Questions at the surface of an HxlR-type regulator

The target is an HTH hxlR-type domain-containing protein from Actinomycetes; the sequence here may be just one domain of it. HxlR-type proteins are known as DNA-binding transcription regulators built around a helix-turn-helix. The site has three parts. Helices supply F30, T31, H34, Q42, R43, S46 and R50, strands supply R60, A62, Y63, R69, V70 and Y72, and loops supply R29, A64, P67 and P68. Greasy patches therefore lie among many positive charges.

Target sequence: MGLVRDVLARVGDKWTVLVITTLGDGPLRFTALHERIAGVSQRMLSQTLRSLTRDGLITRTAYAEVPPRVEYELTPLGRSLSDTVTHVVRWVQAHQIEIVHNREVFDGAGSAAP

The binder is an 85-residue minibinder that meets this site with two helices. Helix 1 lies near the target's Q42 and R43, while helix 2 carries most of the contacts, with aromatic residues for the greasy patches and acids for the arginines. All structures and outcomes here are computed by a structure prediction model; no assay has measured any of them.

Starting design, the first baseline: GLEEELERLFDILRELYKQYMRITGGRDPEIAYDLMVGYDYVFFIETIFDYEPNPDPDYIRRLLRELRRWIASIRRKLRRARARN

Modelled complex:
């Protein structure tokens, strides 16, 4: 029960969703993730990556090259979550015009009602 | 200790990134490369702290020295970019 609530809160976290979806095409360095995820601060991205690594949704791989290279990549668990999130996103995209319209109708009725 | 020094250097890199964006608008590939290297050093050293039960302090000191050299390179390049503005 608590784990389900924690995972649902994580799926609702904007930066978690963006990191997981951005890694969909393969491993990336921190700076590439930061560049691709508009508006995320470096502190927030670092915190998000650490949290996702702790949960086993991504892996951090460190290569002892000169200079060193560090990449982040979805685990199989992370890819499973990414697929689930993709289904939710597609549902929103398919229905967004209707949702926006319904909001406009409600907001017009709500502002006229006491 | 060595973890505190890493955190201090990471704070410096974040500040240099802010200066990079302010001064160049993110449009200087030489500074961008140096920042990427600096972040890779930070996360490489962090990985050692996270996964090595008995990390070699002399190796970490060498990595921190290299990170400081890259930070110095970023500072020099930012000074040149600021002078052009």
């Amino acid at each position: 029960m608590g784990l389900v609530r924690d995972v649902l809160a994580r799926v609702g976290d904007k930066w978690t969703v963006l990191v997981i979806t951005t890694l969909g095409d393969g491993p990336l360095r921190f700076t590439a993730l930061h560049e691709r995820i508009a508006g995320v601060s470096q502190r927030m991205l670092s915190q998000t990556l650490r949290s996702l690594t702790r949960d086993g949704l991504i892996t951090r791989t460190a290569y002892a090259e000169v200079p060193p290279r560090v990449e982040y990549e979805l685990t199989p668990l992370g890819r499973s979550l990414s697929d689930t999130v993709t289904h939710v996103v597609r549902w929103v995209q398919a229905h967004q015009i209707e949702i926006v319209h319904n909001r406009e109708v409600f907001d017009g009725a709500g502002s006229a009602a006491p | 200790g060595l973890e505190e020094e890493l955190e201090r250097l990471f704070d410096i890199l974040r500040e240099l990134y802010k200066q990079y964006m302010r001064i160049t608008g993110g449009r200087d590939p030489e500074i961008a490369y140096d920042l990427m290297v600096g972040y890779d050093y930070v996360f490489f050293i962090e990985t050692i702290f996270d996964y090595e039960p008995n990390p070699d302090p002399d190796y970490i000191r060498r990595l921190l020295r290299e990170l400081r050299r890259w930070i110095a390179s970023i500072r020099r390049k930012l000074r040149r970019a600021r002078a052009r503005n």

1. What happens when two of the binder's acids turn into bases, D11R on helix 1 and E46R on helix 2? In the baseline, D11 only brushes the target's R43, while E46 forms salt bridges with the target's R50 and R60. The double mutant is far less likely to bind, by the model, so the baseline stays. The model no longer places the binder with any confidence. Positive side chains facing arginines should repel, which probably contributes, though the pair cannot be split.

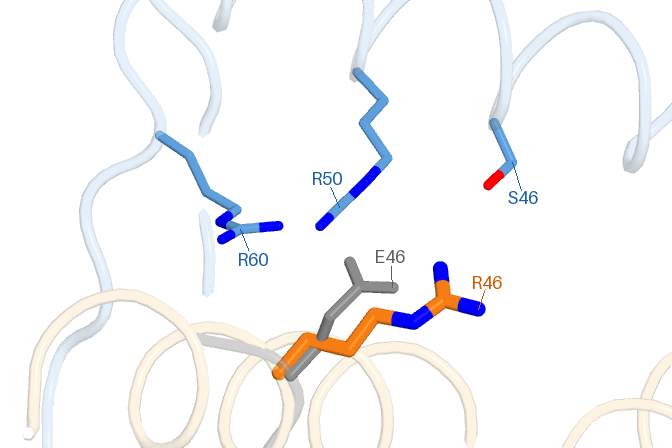
Binder substitution E46R near target residues S46, R50 and R60, with the variant laid onto the earlier design's pose, the old side chain gray, the new one orange and the target's residues blue. Each close-up shows one of several predicted models, with close polar atoms joined by dashes; only those that persist from model to model count as bonds in the text.

2. Can a histidine stand in for an acid between two arginines? The substitution is D50->H, on helix 2, where D50 makes salt bridges with the target's R50 and R60. Predicted binding is weaker, and the baseline is kept. H50 finds no steady partner on the target, although the binder's F43 gains contact with R60, including a hydrogen bond from its backbone. The likely reason is the loss of a negative charge between two positive ones.

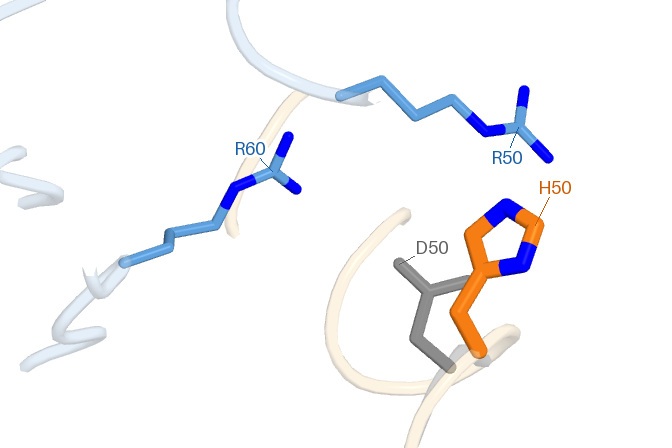
Binder substitution D50H beside target residues R50 and R60.

3. Would more aromatic surface on helix 2 help? This step combines Y33->W with E46->Y. Y33 grazes the target's P67, and E46 holds its salt bridges to R50 and R60. The predicted affinity falls steeply, and the baseline does not change. No dependable placement remains from which to read new contacts. Tyrosine cannot supply the negative charge of E46, a plausible part of the loss, but the change at Y33 came along with it.

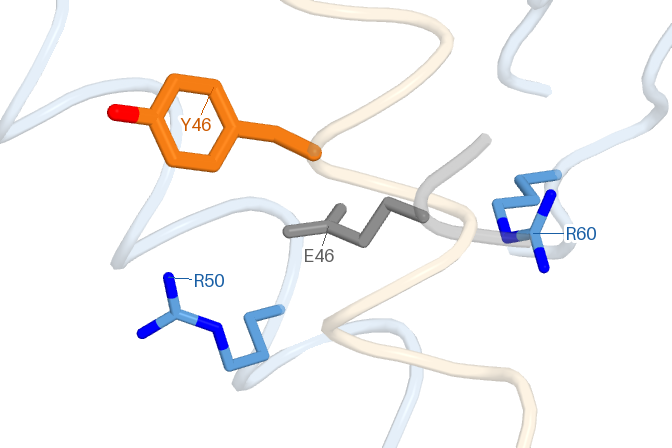
Binder substitution E46Y beside target residues R50 and R60.

4. How much does it matter to add a hydroxyl on one helix and trim a ring on the other? The substitutions are F10->Y on helix 1, where F10 lightly touches the target's S46, and F43->V on helix 2, where F43 packs against F30 and V70. The pair is expected to be a much weaker binder, so the baseline remains. The predicted interface dissolves. Valine offers less greasy surface than phenylalanine, which may contribute, but F10Y could matter too.

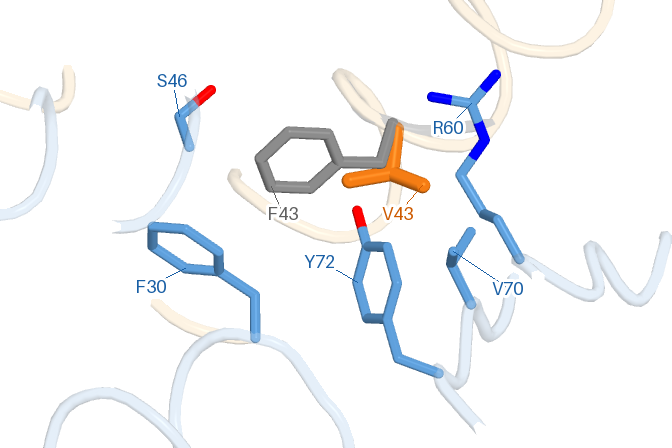
Binder substitution F43V near target residues F30, S46, R60, V70 and Y72, laid onto the earlier design's pose.

5. What if M36->Q and Y39->W are made together on helix 2? M36 rests on the target's R29; Y39 packs on F30, T31 and Q42 and hydrogen-bonds to Q42. Predicted binding is stronger, and this double mutant becomes the baseline. Q36 now touches T31 as well as R29, and W39 keeps Y39's contacts while reaching H34. On helix 1, F10 settles against Q42 and S46. Tryptophan's larger aromatic surface may help, but the two substitutions are not separated.

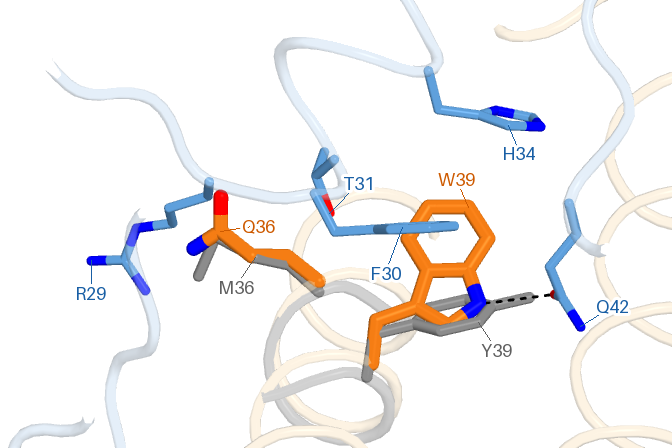
Binder substitutions Y39W and M36Q near target residues R29, F30, T31, H34 and Q42.

6. Is a longer acid on helix 1 compatible with no side chain at all on helix 2? The step joins D11->E and E46->G. In the current baseline, D11 forms a salt bridge with the target's R43, and E46 still pairs with R50 and R60. By the model, this variant is far less likely to bind, and the baseline holds. Its placement on the target is no longer trustworthy. Since D11E keeps its charge while E46G discards one, the glycine is the easier suspect, not a proven one.

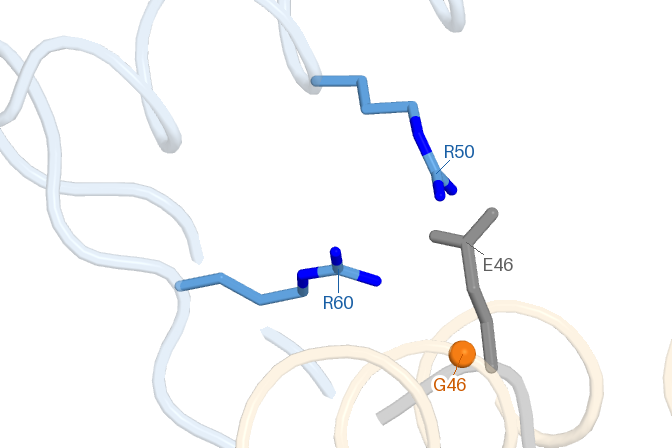
Binder substitution E46G beside target residues R50 and R60.

7. Can helix 1 take a bigger ring while helix 2 gives up a charge? F10->W is paired with D50->Q. F10 packs on the target's Q42 and S46, with a backbone hydrogen bond to Q42, and D50 bridges R50 and R60. The predicted affinity drops sharply; the baseline is unchanged. W10 keeps only S46, Q50 makes slight contact with the two arginines, and W39 loses its hydrogen bond to Q42. Neutral glutamine cannot form D50's salt bridges, a likely part of the loss.

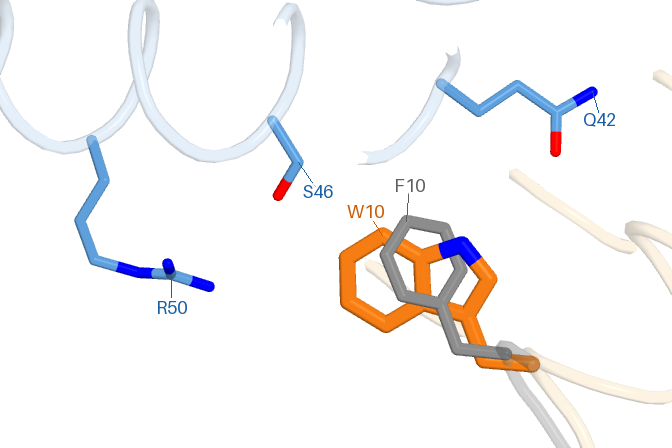
Binder substitution F10W near target residues Q42, S46 and R50.

8. Does an acid's length matter if its charge is kept? Here D40->E is combined with Y51->L, both on helix 2. D40 makes a salt bridge with the target's R29, hydrogen-bonds to the backbone of V70 and packs on P68 and R69; Y51 skims T53 and R60. The result is expected to be a far weaker binder, and the baseline stands. E40 keeps the salt bridge and the hydrogen bond but loses P68, while L51 touches nothing steadily. These modest changes do not fully explain so large a drop.

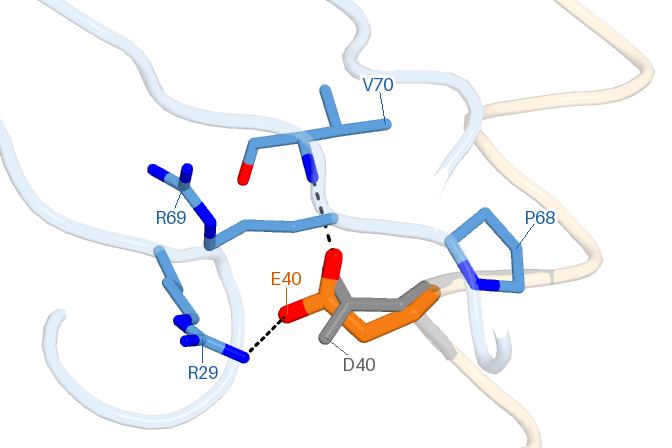
Binder substitution D40E near target residues R29, P68, R69 and V70.

9. What does helix 2 gain or lose when one acid disappears and another appears? The substitutions are E30->A, at a position with no steady target contact, and Y51->E, where the tyrosine only skims T53 and R60. Predicted binding is stronger, so this design is the new baseline. A30 still touches nothing, while E51 forms a salt bridge with the target's R60, and the binder's T47 now packs there too. An added negative charge beside an arginine is the likely source, though E30A cannot be ruled out.

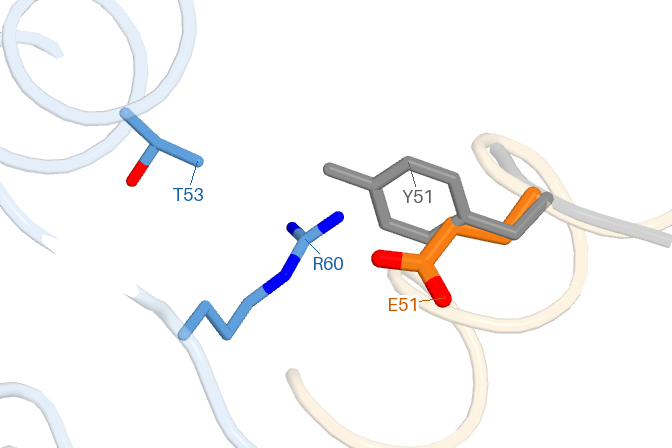
Binder substitution Y51E near target residues T53 and R60.

10. Could a tyrosine do more than Q36, and is the hydroxyl of T47 needed? The step makes Q36->Y and T47->A on helix 2. Q36 packs on the target's R29 and T31; T47 hydrogen-bonds to R60 and packs on R60 and A62. The variant is less likely to bind, by the model, and the baseline is retained. Y36 gains a hydrogen bond to the target's E35 but leaves R29, and A47 keeps only its packing on R60. Alanine cannot make the threonine's side-chain hydrogen bond, which may account for part of the fall.

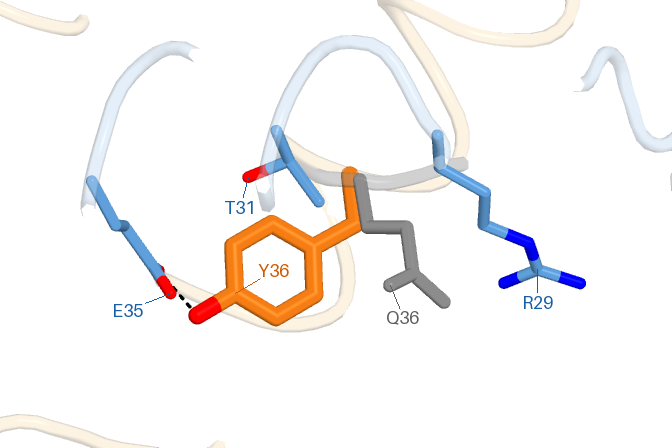
Binder substitution Q36Y near target residues R29, T31 and E35.

11. Will any greasy side chain do in the pocket that holds F44? F44->I tests this on helix 2, where the phenylalanine packs on the target's A62, Y63, A64 and P68. The predicted affinity falls by a wide margin, and the baseline carries on. The binder has no reliable position left. Isoleucine is also nonpolar, so greasiness alone seems insufficient; the aromatic ring is probably what this patch needs.

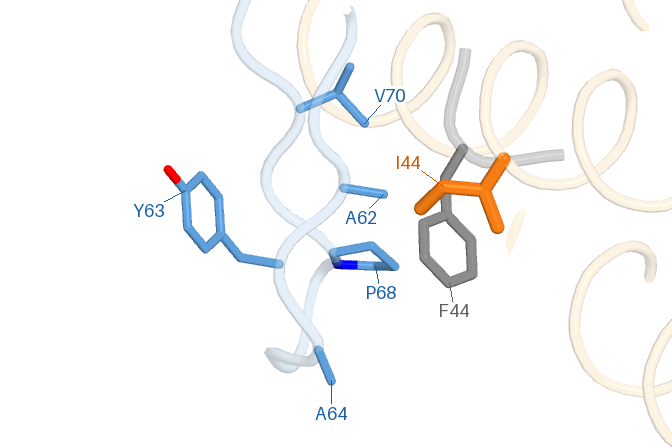
Binder substitution F44I near target residues A62, Y63, A64, P68 and V70.

12. Can a residue that hardly meets the target still matter? The substitution is L13->S on helix 1, where L13 makes only glancing contact with the target's Q42. It is expected to be a much weaker binder, so the baseline survives. The model offers no firm arrangement for the complex. Contacts with the target do not explain this. Perhaps a polar serine unsettles greasy packing within the binder itself, but that is a guess.

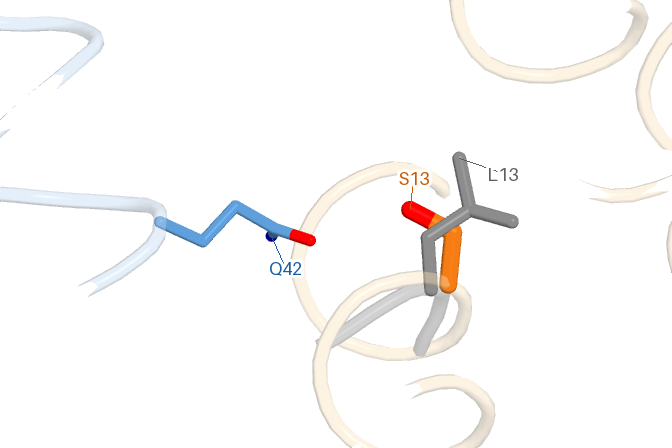
Binder substitution L13S near target residue Q42, laid onto the earlier design's pose.

13. What if F10 becomes an acid while F43 gains a hydroxyl? The step is F10->E on helix 1 with F43->Y on helix 2. F10 packs on the target's Q42 and S46 and has a backbone hydrogen bond to Q42; F43 packs on F30, S46 and V70. Predicted binding is much weaker, and the baseline is not replaced. E10 barely reaches S46, whereas Y43 keeps F30 and V70 and hydrogen-bonds to S46. Swapping a greasy ring for a charge at position 10 is the likelier problem, though unproven.

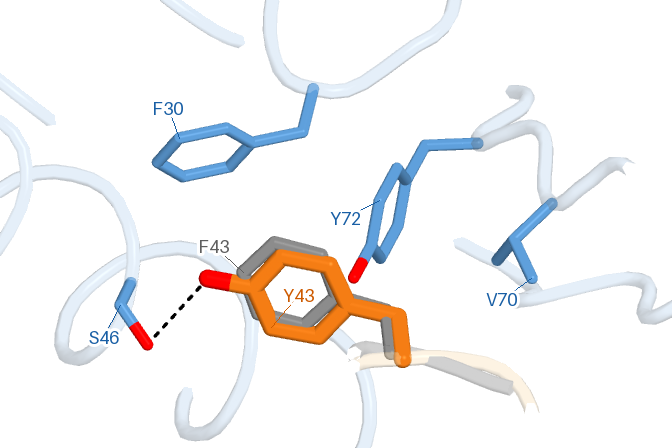
Binder substitution F43Y near target residues F30, S46, V70 and Y72.

14. Does leucine suit position 44, if Y33 also loses its hydroxyl? Y33->F and F44->L are made together on helix 2. Y33 merely grazes the target's P67, while F44 fills the patch of A62, Y63, A64 and P68. The pair is far less likely to bind, by the model, leaving the baseline in place. Its interface cannot be read with confidence. Like isoleucine, leucine is greasy but lacks a ring, which fits the result, although Y33F is a second possible cause.

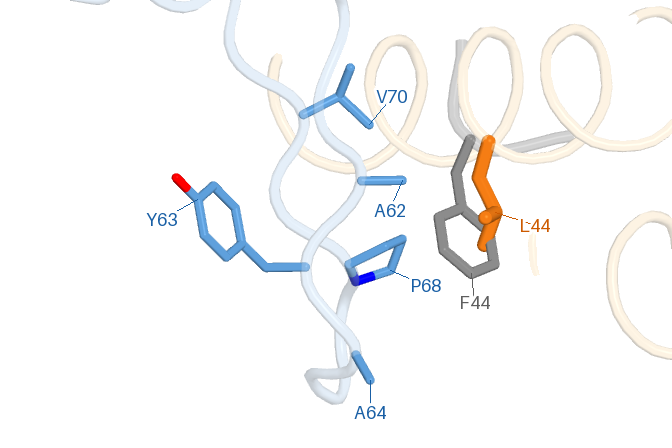
Binder substitution F44L near target residues A62, Y63, A64, P68 and V70.

15. Can helix 1 trade its ring for an amide while helix 2 drops a hydroxyl? The substitutions are F10->Q and Y41->F. F10 packs on the target's Q42 and S46, and Y41 on P67 and P68. The predicted affinity falls heavily; the baseline remains the reference. The predicted complex loses its definition. Replacing greasy F10 with a polar side chain may weaken helix 1's hold, but the effect of Y41F is not isolated.

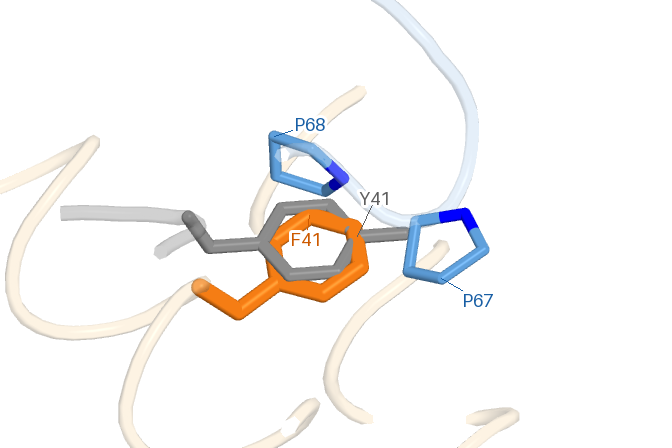
Binder substitution Y41F beside target residues P67 and P68.

16. Is there room for a larger ring at position 43? F43->W is made alone on helix 2, where F43 packs on the target's F30, S46 and V70. Predicted binding is essentially unchanged, and the baseline is kept. W43 touches the same three residues, but on helix 1 the backbone hydrogen bonds of F10 and R14 to Q42 disappear, as does F10's packing there. A second large aromatic seems to serve this greasy patch about equally well.

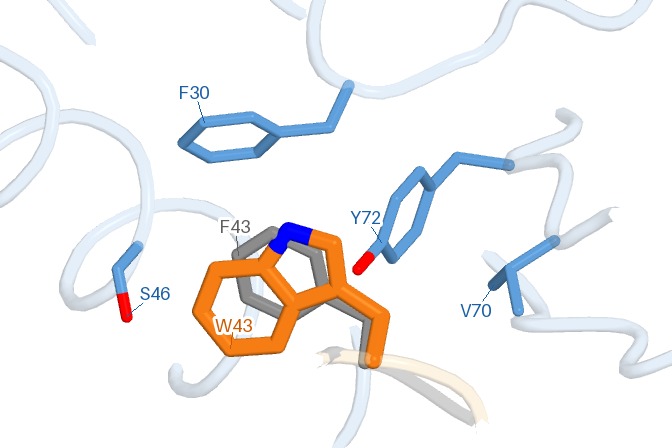
Binder substitution F43W near target residues F30, S46, V70 and Y72.

17. And what of proline at position 44? F44->P again removes the ring that packs on the target's A62, Y63, A64 and P68, this time within helix 2. This is expected to be a drastically weaker binder, and the baseline persists. No convincing placement is predicted. Proline brings no aromatic ring and also tends to disrupt helices, so either effect could be responsible.

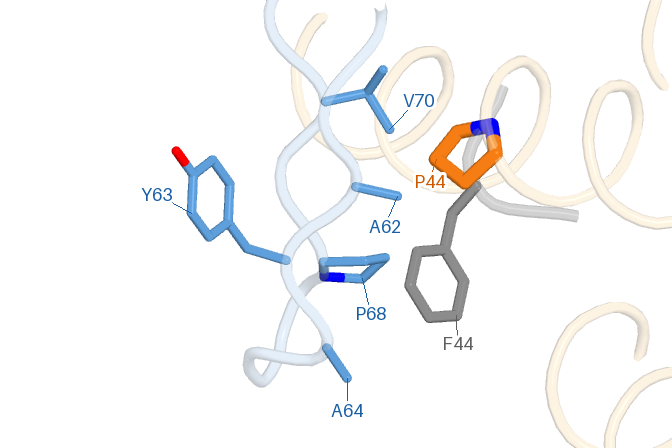
Binder substitution F44P near target residues A62, Y63, A64, P68 and V70, laid onto the earlier design's pose.

18. Does helix 1 need its positive charge at position 14? The substitution is R14->Q, made alone. R14 packs on the target's Q42 and has a backbone hydrogen bond to it, in the neighborhood of R43. Predicted binding is stronger, and the variant becomes the baseline. Q14 still packs on Q42, and its side chain hydrogen-bonds to the backbone of R43; Y17 also packs on Q42, while W39 loses its hydrogen bond there. Removing a positive charge near another is the likely benefit.

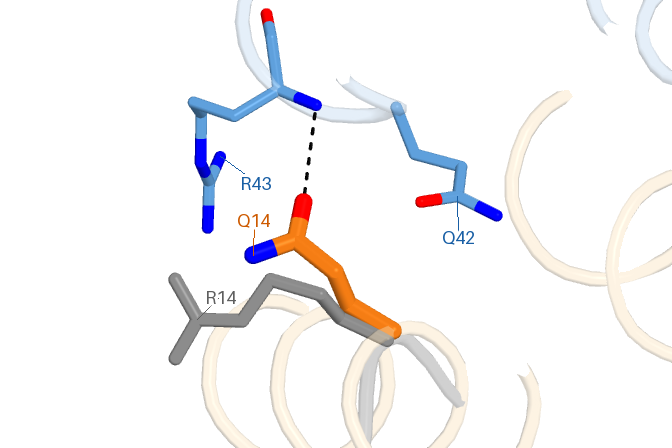
Binder substitution R14Q near target residues Q42 and R43.

The last baseline is the best design overall, and by the model it is far more likely to bind than the starting design. It carries R14Q, E30A, M36Q, Y39W and Y51E.

Final design: GLEEELERLFDILQELYKQYMRITGGRDPAIAYDLQVGWDYVFFIETIFDEEPNPDPDYIRRLLRELRRWIASIRRKLRRARARN

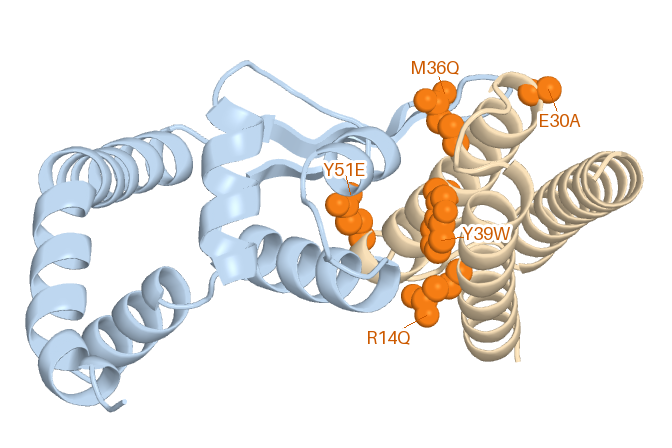
The whole final complex, with the target pale blue, the binder pale orange and the side chains that differ from the starting design shown as orange spheres.

What, then, does this target want from a binder? The predictions favor negative charge opposite its arginines. On helix 2, E46, D50 and E51 face the target's R50 and R60, and D40 faces R29; on helix 1, E7 and D11 face R43. The evidence is clearest at D50, where histidine alone weakens predicted binding. Every replacement of E46 fares far worse, but always with a partner change. Extra positive charge near these arginines is best avoided, and a neutral, polar glutamine is preferred at position 14.

The predictions also favor aromatic rings on the greasy patches. Position 44 is the strictest: phenylalanine suits A62, Y63, A64 and P68, while isoleucine and proline each fail badly alone. Position 43 accepts phenylalanine or tryptophan against F30 and V70. Tryptophan at 39, beside F30, T31 and Q42, belongs to a favorable pair with Q36, so its own share is unknown. On helix 1, F10 is best left alone, since every variant tried there does far worse, though never by itself. T47, which hydrogen-bonds to R60, also looks worth keeping, with the same doubt. Finally, L13 warns that a residue with little target contact can still matter.